Mutating a minibinder against a Shewanella transcription activator

The target is the Shewanella protein "transcription activator, effector binding", possibly a single domain of it: MERIHKSAQGLSGLITRTNNAAETEAETARIGPLWQQYFAENDGHLTQGKPMYGVYHDYQSDMNGDYSVLVGTQAESDDICDIRLAEGDYLKFSGSGKMPDCVVEQWTEIWRYFSSPECRHQRNYLTDYEVYPDTNGVDIYIGINR

The starting binder is: SLLEEFRKFKSKFKSTSLFLRIERALGRAEYEDPKALEWALKIVEKALEKREKGEEIPELKESSEEEIKEIVEFFKEFKEKIKEELKKQ

Predicted structure:
Amino acid sequence: MERIHKSAQGLSGLITRTNNAAETEAETARIGPLWQQYFAENDGHLTQGKPMYGVYHDYQSDMNGDYSVLVGTQAESDDICDIRLAEGDYLKFSGSGKMPDCVVEQWTEIWRYFSSPECRHQRNYLTDYEVYPDTNGVDIYIGINR
Amino acid sequence: SLLEEFRKFKSKFKSTSLFLRIERALGRAEYEDPKALEWALKIVEKALEKREKGEEIPELKESSEEEIKEIVEFFKEFKEKIKEELKKQ
Repeated sequence: MERIHKSAQGLSGLITRTNNAAETEAETARIGPLWQQYFAENDGHLTQGKPMYGVYHDYQSDMNGDYSVLVGTQAESDDICDIRLAEGDYLKFSGSGKMPDCVVEQWTEIWRYFSSPECRHQRNYLTDYEVYPDTNGVDIYIGINR
Repeated sequence: SLLEEFRKFKSKFKSTSLFLRIERALGRAEYEDPKALEWALKIVEKALEKREKGEEIPELKESSEEEIKEIVEFFKEFKEKIKEELKKQ
């Protein structure tokens, strides 16, 4: 993992609102269907190698409350976007290999780190996001306090 | 751990959303929220219930009958391990 400072960044895409309990049931889960809708509507982005983003934002509190999810890409203009990734410090976790399994593996590593006695950072719950630069990897950025 | 056991089992099969939801719940249970183990149990039990009713498990639509039988057999045993772990909480 790597600590990195990121500028604010505008994104556009599809948004839904959910919580962890809702995501355990197929009938109430919203994140999977959001990705399916994005792929159905935006096949050209995938074929042109444009990075895809999966963003957790507008947290009610922390991971235990309601939050919003965006699936999308860079906005054509930072002034005209659906959301902004918060400017600030992030911990970057990178994974590669079998998709989407490597994404779940990276989130497990994130949870392991932030629950460990060696953790030196605190999550800020502003924006946390996944970047898919290609079909074989993911970078996950977790927003942290100084 | 239950997470490591599940990862070892699922590596024999192609990725499915069913496996990913279970794995995510087990990872959250181990490191973030022990109550997520109840979510893992519920997902496993619903898949078994569909099989018992003769219904298709949608996430396994492209799996062979032989693979489904192996998955269901594992799920029956794994369900009991989840229940045992829940009793320790």

All structures and effects on binding here are computed predictions, not measurements.

Binder E32, in helix 2, rests against target M63 and W111; what does E32W do to the starting design? It is predicted to destabilize the complex greatly. No reliable binding pose emerges, perhaps because an indole ring is too bulky for this spot.

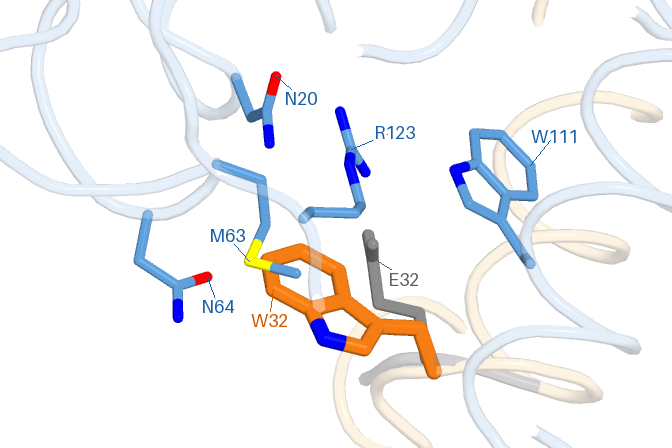
E32W laid onto the earlier pose near target M63 and W111, with the old side chain gray, the new one orange and target residues blue. Only one of the repeated predictions is pictured each time, with dashes for its possible hydrogen bonds; the text goes by what most predictions agree on, which may be fewer bonds.

Binder R7 in helix 1 hydrogen-bonds to target T108, and binder R28 in helix 2 lies against target W111; how does R7H/R28L fare? It scores below the current lead, still the starting design. Its placement is uncertain, and the loss of either arginine could be responsible.

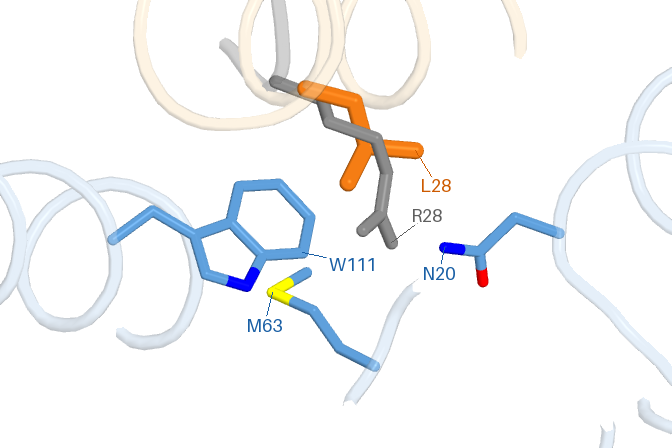
R28L beside target N20, M63 and W111.

What follows from S15Q, at a binder loop serine that hydrogen-bonds to target D101? The mutation is predicted to be very harmful, leaving no dependable pose. Glutamine can also donate hydrogen bonds, but it may reach too far to replace the short hydroxyl.

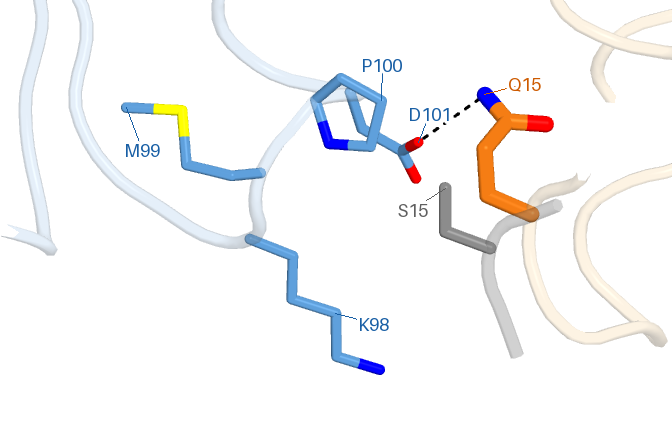
S15Q beside target K98, M99, P100 and D101.

Binder R28 and E32 both touch target W111, and E32 also meets target M63; what if R28Q/E32Q removes both charges? The mutant scores about level with the current lead and is not kept. Both glutamines retain the old contacts, so either the mutations matter little or their effects cancel.

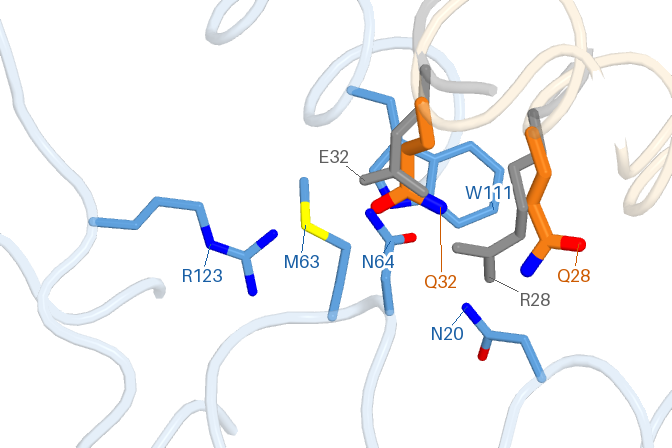
R28Q and E32Q near target N20, M63 and W111.

Binder K10 in helix 1 forms a salt bridge with target D101, while binder R28 contacts target W111; where does K10N/R28K land? It scores far below the current lead and cannot be placed reliably. Asparagine cannot keep the salt bridge, a plausible cause, though R28K may contribute too.

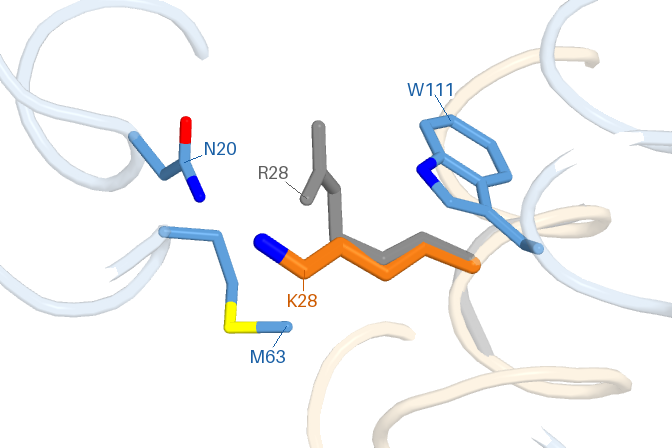
R28K laid onto the earlier pose near target N20, M63 and W111.

Binder E23 in helix 2 touches target V104 and sits near the like charges of target D101 and E105; what is the effect of E23T? It is predicted to be harmful, and the pose becomes uncertain. Removing repulsion is apparently not enough, and a short, beta-branched threonine may suit the helix and its packing poorly.

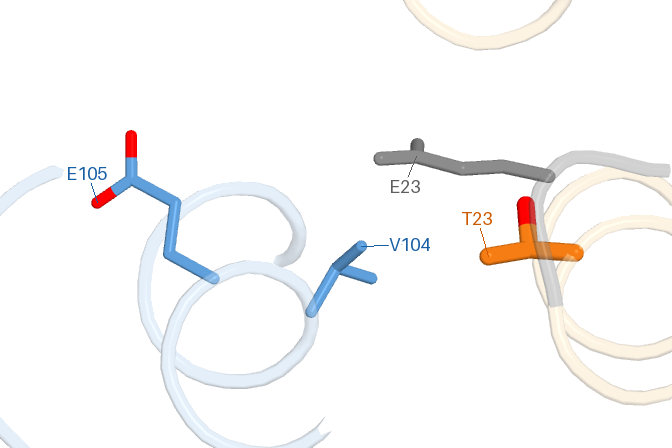
E23T beside target V104 and E105.

What about E23L, which offers target V104 a hydrophobic neighbor in place of that same glutamate? A large destabilization of the complex is predicted. With no trustworthy pose, contacts cannot explain it, but leucine favors helices, so helix preference alone seems unlikely to govern this position.

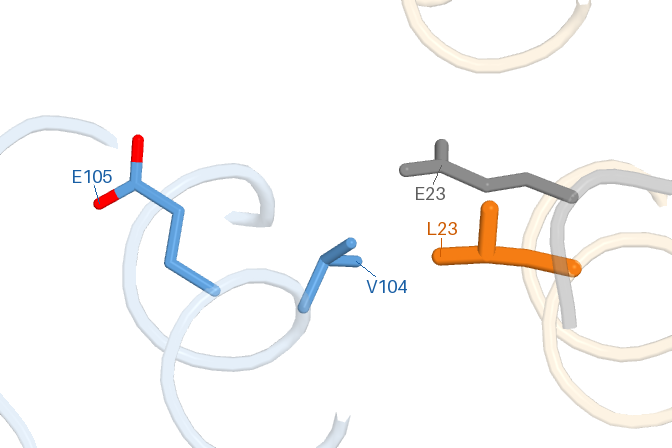
E23L beside target V104 and E105.

Binder L20 in helix 2 rests on target P100 and D101, and binder K46 in helix 3 forms salt bridges with target E25 and E27; how does L20R/K46R compare? It scores far below the current lead, with no clear binding arrangement. K46R preserves charge, so disturbed packing at binder position 20 is the likelier cause, although neither mutation is tested alone.

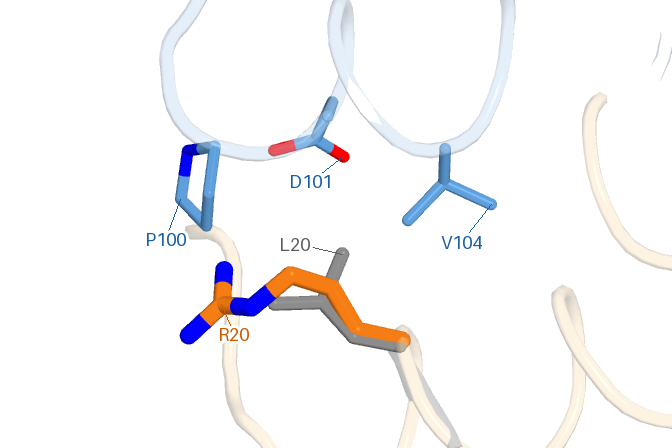
L20R laid onto the earlier pose near target P100, D101 and V104.

What happens with E32Q alone, at the binder glutamate touching target M63 and W111? It is predicted to stabilize the complex greatly, and this mutant becomes the current lead. Glutamine keeps both contacts, suggesting that a neutral side chain of the same size better suits these nonpolar neighbors. Since R28Q/E32Q shows no gain, R28Q appears to cancel the benefit.

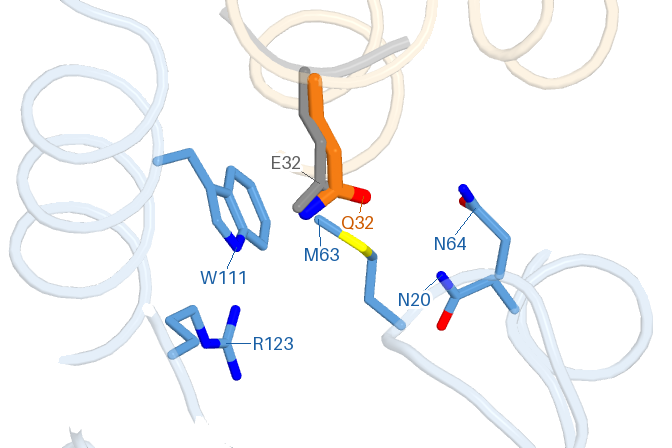
E32Q near target M63, N64 and W111.

Binder S15 hydrogen-bonds to target D101, and binder G27 in helix 2 only grazes target W111; what comes of adding S15T/G27S? The pair is predicted to be very harmful, and no pose is well supported. Threonine's extra methyl might disturb the loop's hydrogen bond, or serine might be too polar beside the target's ring.

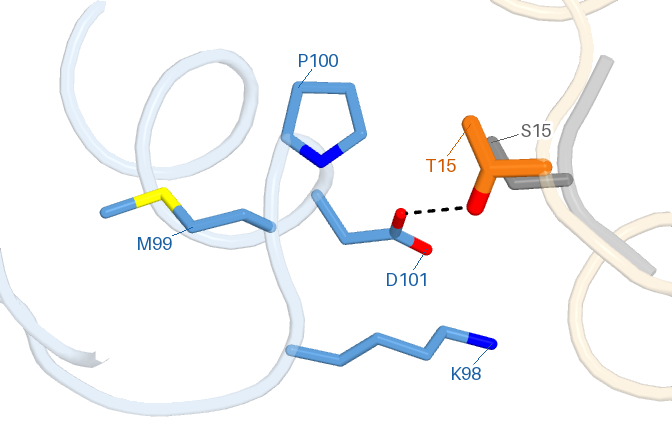
S15T beside target K98, M99, P100 and D101.

In the current lead, binder E23 touches target V104, while binder loop residue D33 has no consistent partner; how does E23W/D33N do? It scores above the current lead and replaces it, carrying E32Q along. W23 lies across target D101, V104 and E105, whereas N33 just brushes target N64. Binder R7 gains packing and a salt bridge with target E105, while binder L20 loses target D101 and binder Y31 loses a backbone hydrogen bond with target S115. The broad ring may cover surface that threonine and leucine cannot, but either mutation could supply the gain.

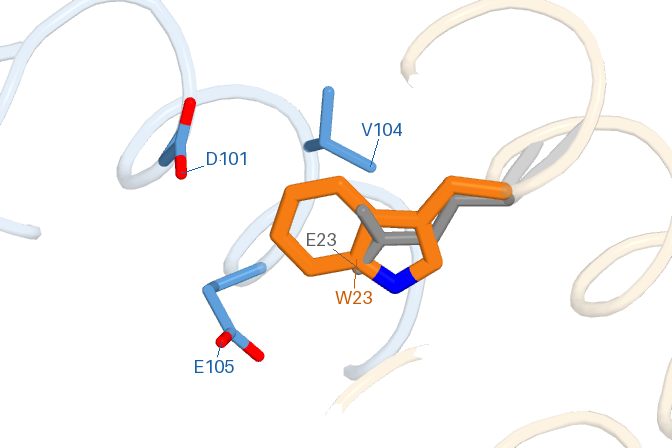
E23W beside target D101, V104 and E105.

Binder K10 pairs with target D101, and binder R28 now hydrogen-bonds to target N20 while resting on it and target W111; what does K10R/R28A bring? It is predicted to destabilize the complex severely. R10 keeps the salt bridge, but A28 loses N20 and scarcely reaches W111. Contacts shift elsewhere too, including loss of the backbone hydrogen bond between binder F13 and target K98. Shortening R28 is the likelier cause, though it is not isolated.

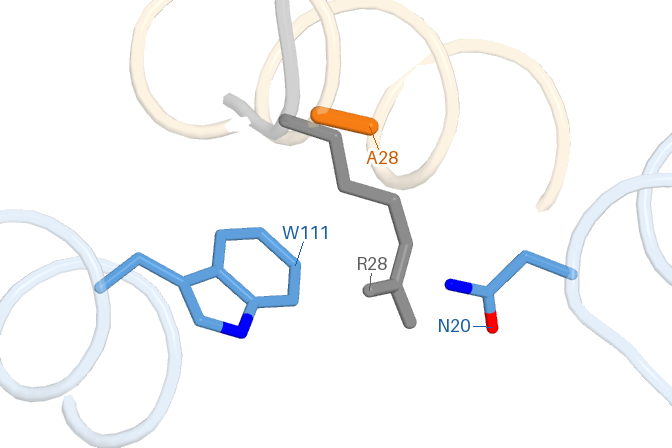
R28A beside target N20 and W111.

Binder R7 lies against target E105 in a salt bridge; what is the result of R7E? The mutant scores far below the current lead and has no reliable pose. Reversing the charge probably turns attraction into repulsion along this acidic target helix.

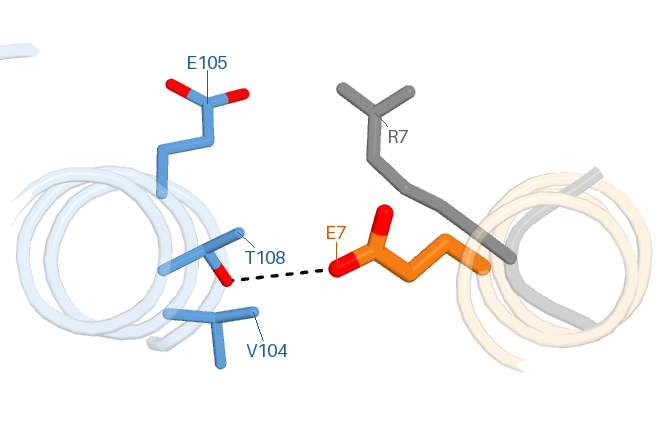
R7E near target V104, E105 and T108.

How does L20M fare, at the binder leucine resting on target P100? It is predicted to be very harmful. Methionine keeps P100 and also reaches target V104, so the contacts do not explain the drop. Its greater flexibility is one possible cost.

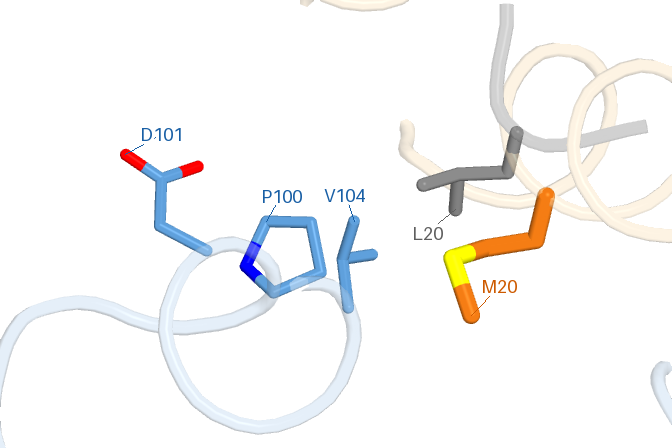
L20M beside target P100, D101 and V104.

What if S15K puts a positive charge on the binder residue that hydrogen-bonds to target D101? The prediction is a strongly destabilized complex, with no settled placement. A salt bridge is conceivable, but every larger residue tried here accompanies a steep drop, suggesting that the loop depends on serine's small size.

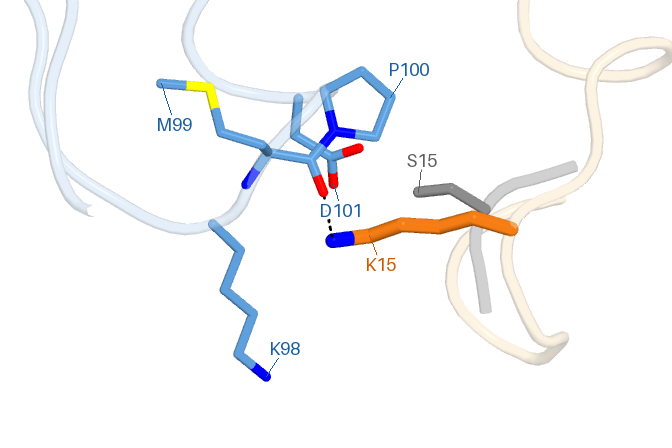
S15K beside target K98, M99, P100 and D101.

Binder Y31 in helix 2 sits against target T108, W111 and R112; where does Y31Q leave the design? It scores far below the current lead, and its pose is uncertain. Glutamine probably cannot replace the wide, flat surface that the aromatic ring presents to this target helix.

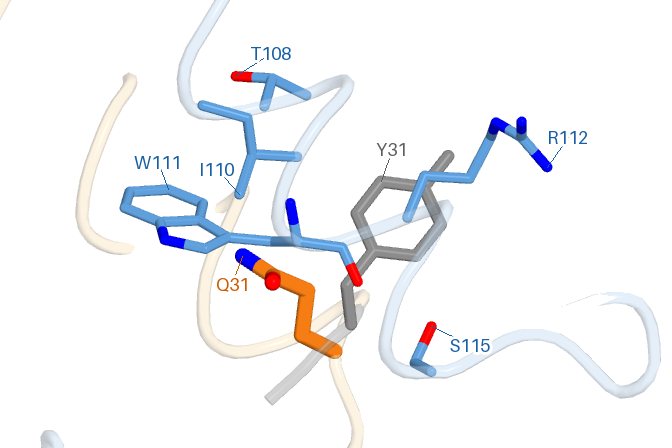
Y31Q laid onto the earlier pose near target T108, W111 and R112.

Binder R28 contacts target W111 and hydrogen-bonds to target N20; what does the aromatic swap R28F do? It is predicted to be very harmful. F28 touches target N20, M63 and N64, without the hydrogen bond or W111. The pose shifts, and despite some new contacts, binder R7 loses target E105 and binder F13 loses its bond to target K98. Arginine's reach and hydrogen bonding may together hold the binder in register.

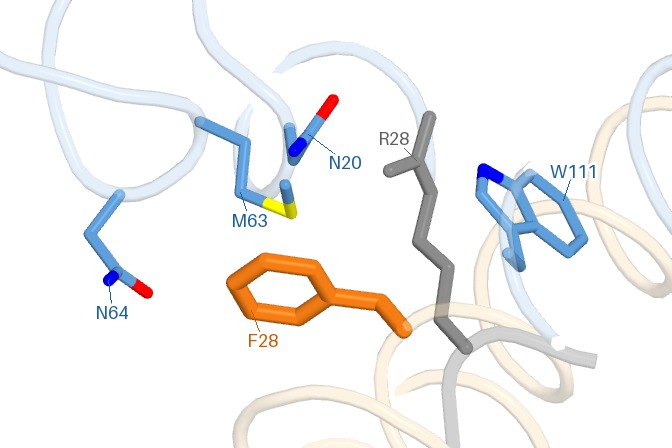
R28F near target N20, M63, N64 and W111.

Binder Q32 meets target M63 and W111; what comes of shortening it with Q32N? The mutation is predicted to be harmless but no real help, so Q32 stays. Asparagine keeps both contacts, although binder Y31 loses target T108. A neutral amide seems to matter more here than its exact length.

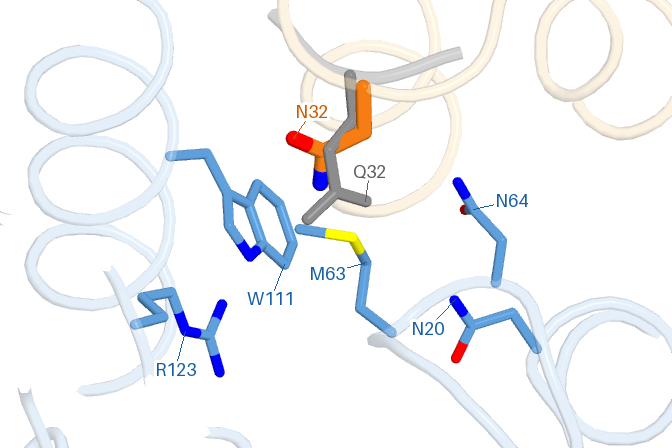
Q32N near target M63, N64 and W111.

Binder G27 makes only glancing contact with target W111; how does G27A compare? It is predicted to stabilize the complex and joins the current lead. A27 nestles against target T108 and W111, while binder R7 loses its packing with target E105 but keeps the salt bridge. The methyl probably fills a small gap without serine's polarity, and alanine also favors a helix more than glycine does.

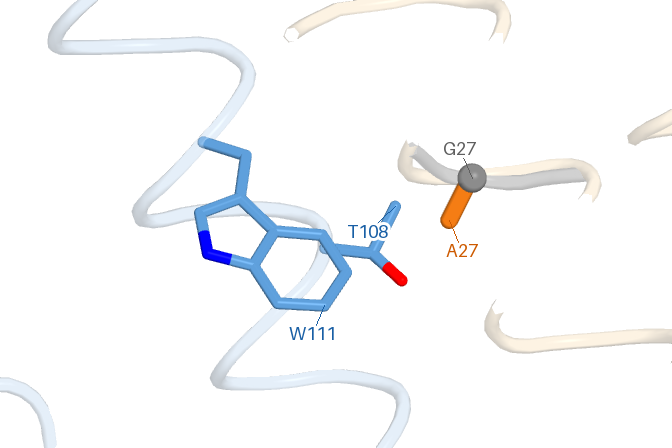
G27A beside target T108 and W111.

The best design overall carries E23W/G27A/E32Q/D33N, scores far above the start and has a confidently predicted interface: SLLEEFRKFKSKFKSTSLFLRIWRALARAEYQNPKALEWALKIVEKALEKREKGEEIPELKESSEEEIKEIVEFFKEFKEKIKEELKKQ

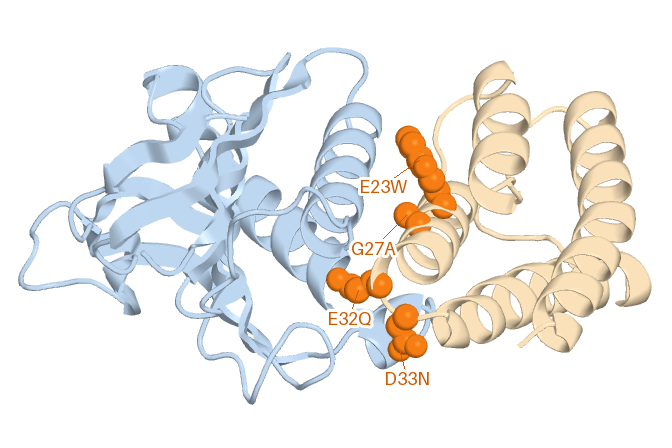
The final complex, with the target pale blue, the binder pale orange and side chains that differ from the start as orange spheres.

The predictions favor a binder whose helix 2 fits closely around target W111. That calls for a small nonpolar residue at binder position 27, arginine at 28 reaching target N20, tyrosine at 31, and a neutral amide at 32 beside target M63. Earlier in that helix, they favor leucine at 20 against target P100 and tryptophan at 23 across target D101, V104 and E105, though the tryptophan is tested only together with D33N.

Around this core, the modelled interface meets the target's acids with positive side chains: binder R7 with target E105, binder K10 with target D101, and binder K42 and K46 with target E25. The binder loop adds hydrogen bonds from S15 to target D101 and, through the backbone, from F13 to target K98. Binder W39 covers target N20, A21 and T24, but its importance is untested.

The predictions argue against glutamate at binder positions 7 and 32, a bulky ring at 28 or 32, longer side chains at 15, threonine or leucine at 23, and glutamine in place of the ring at 31. Even a mild swap that adds a contact, such as L20M, can sharply weaken predicted binding.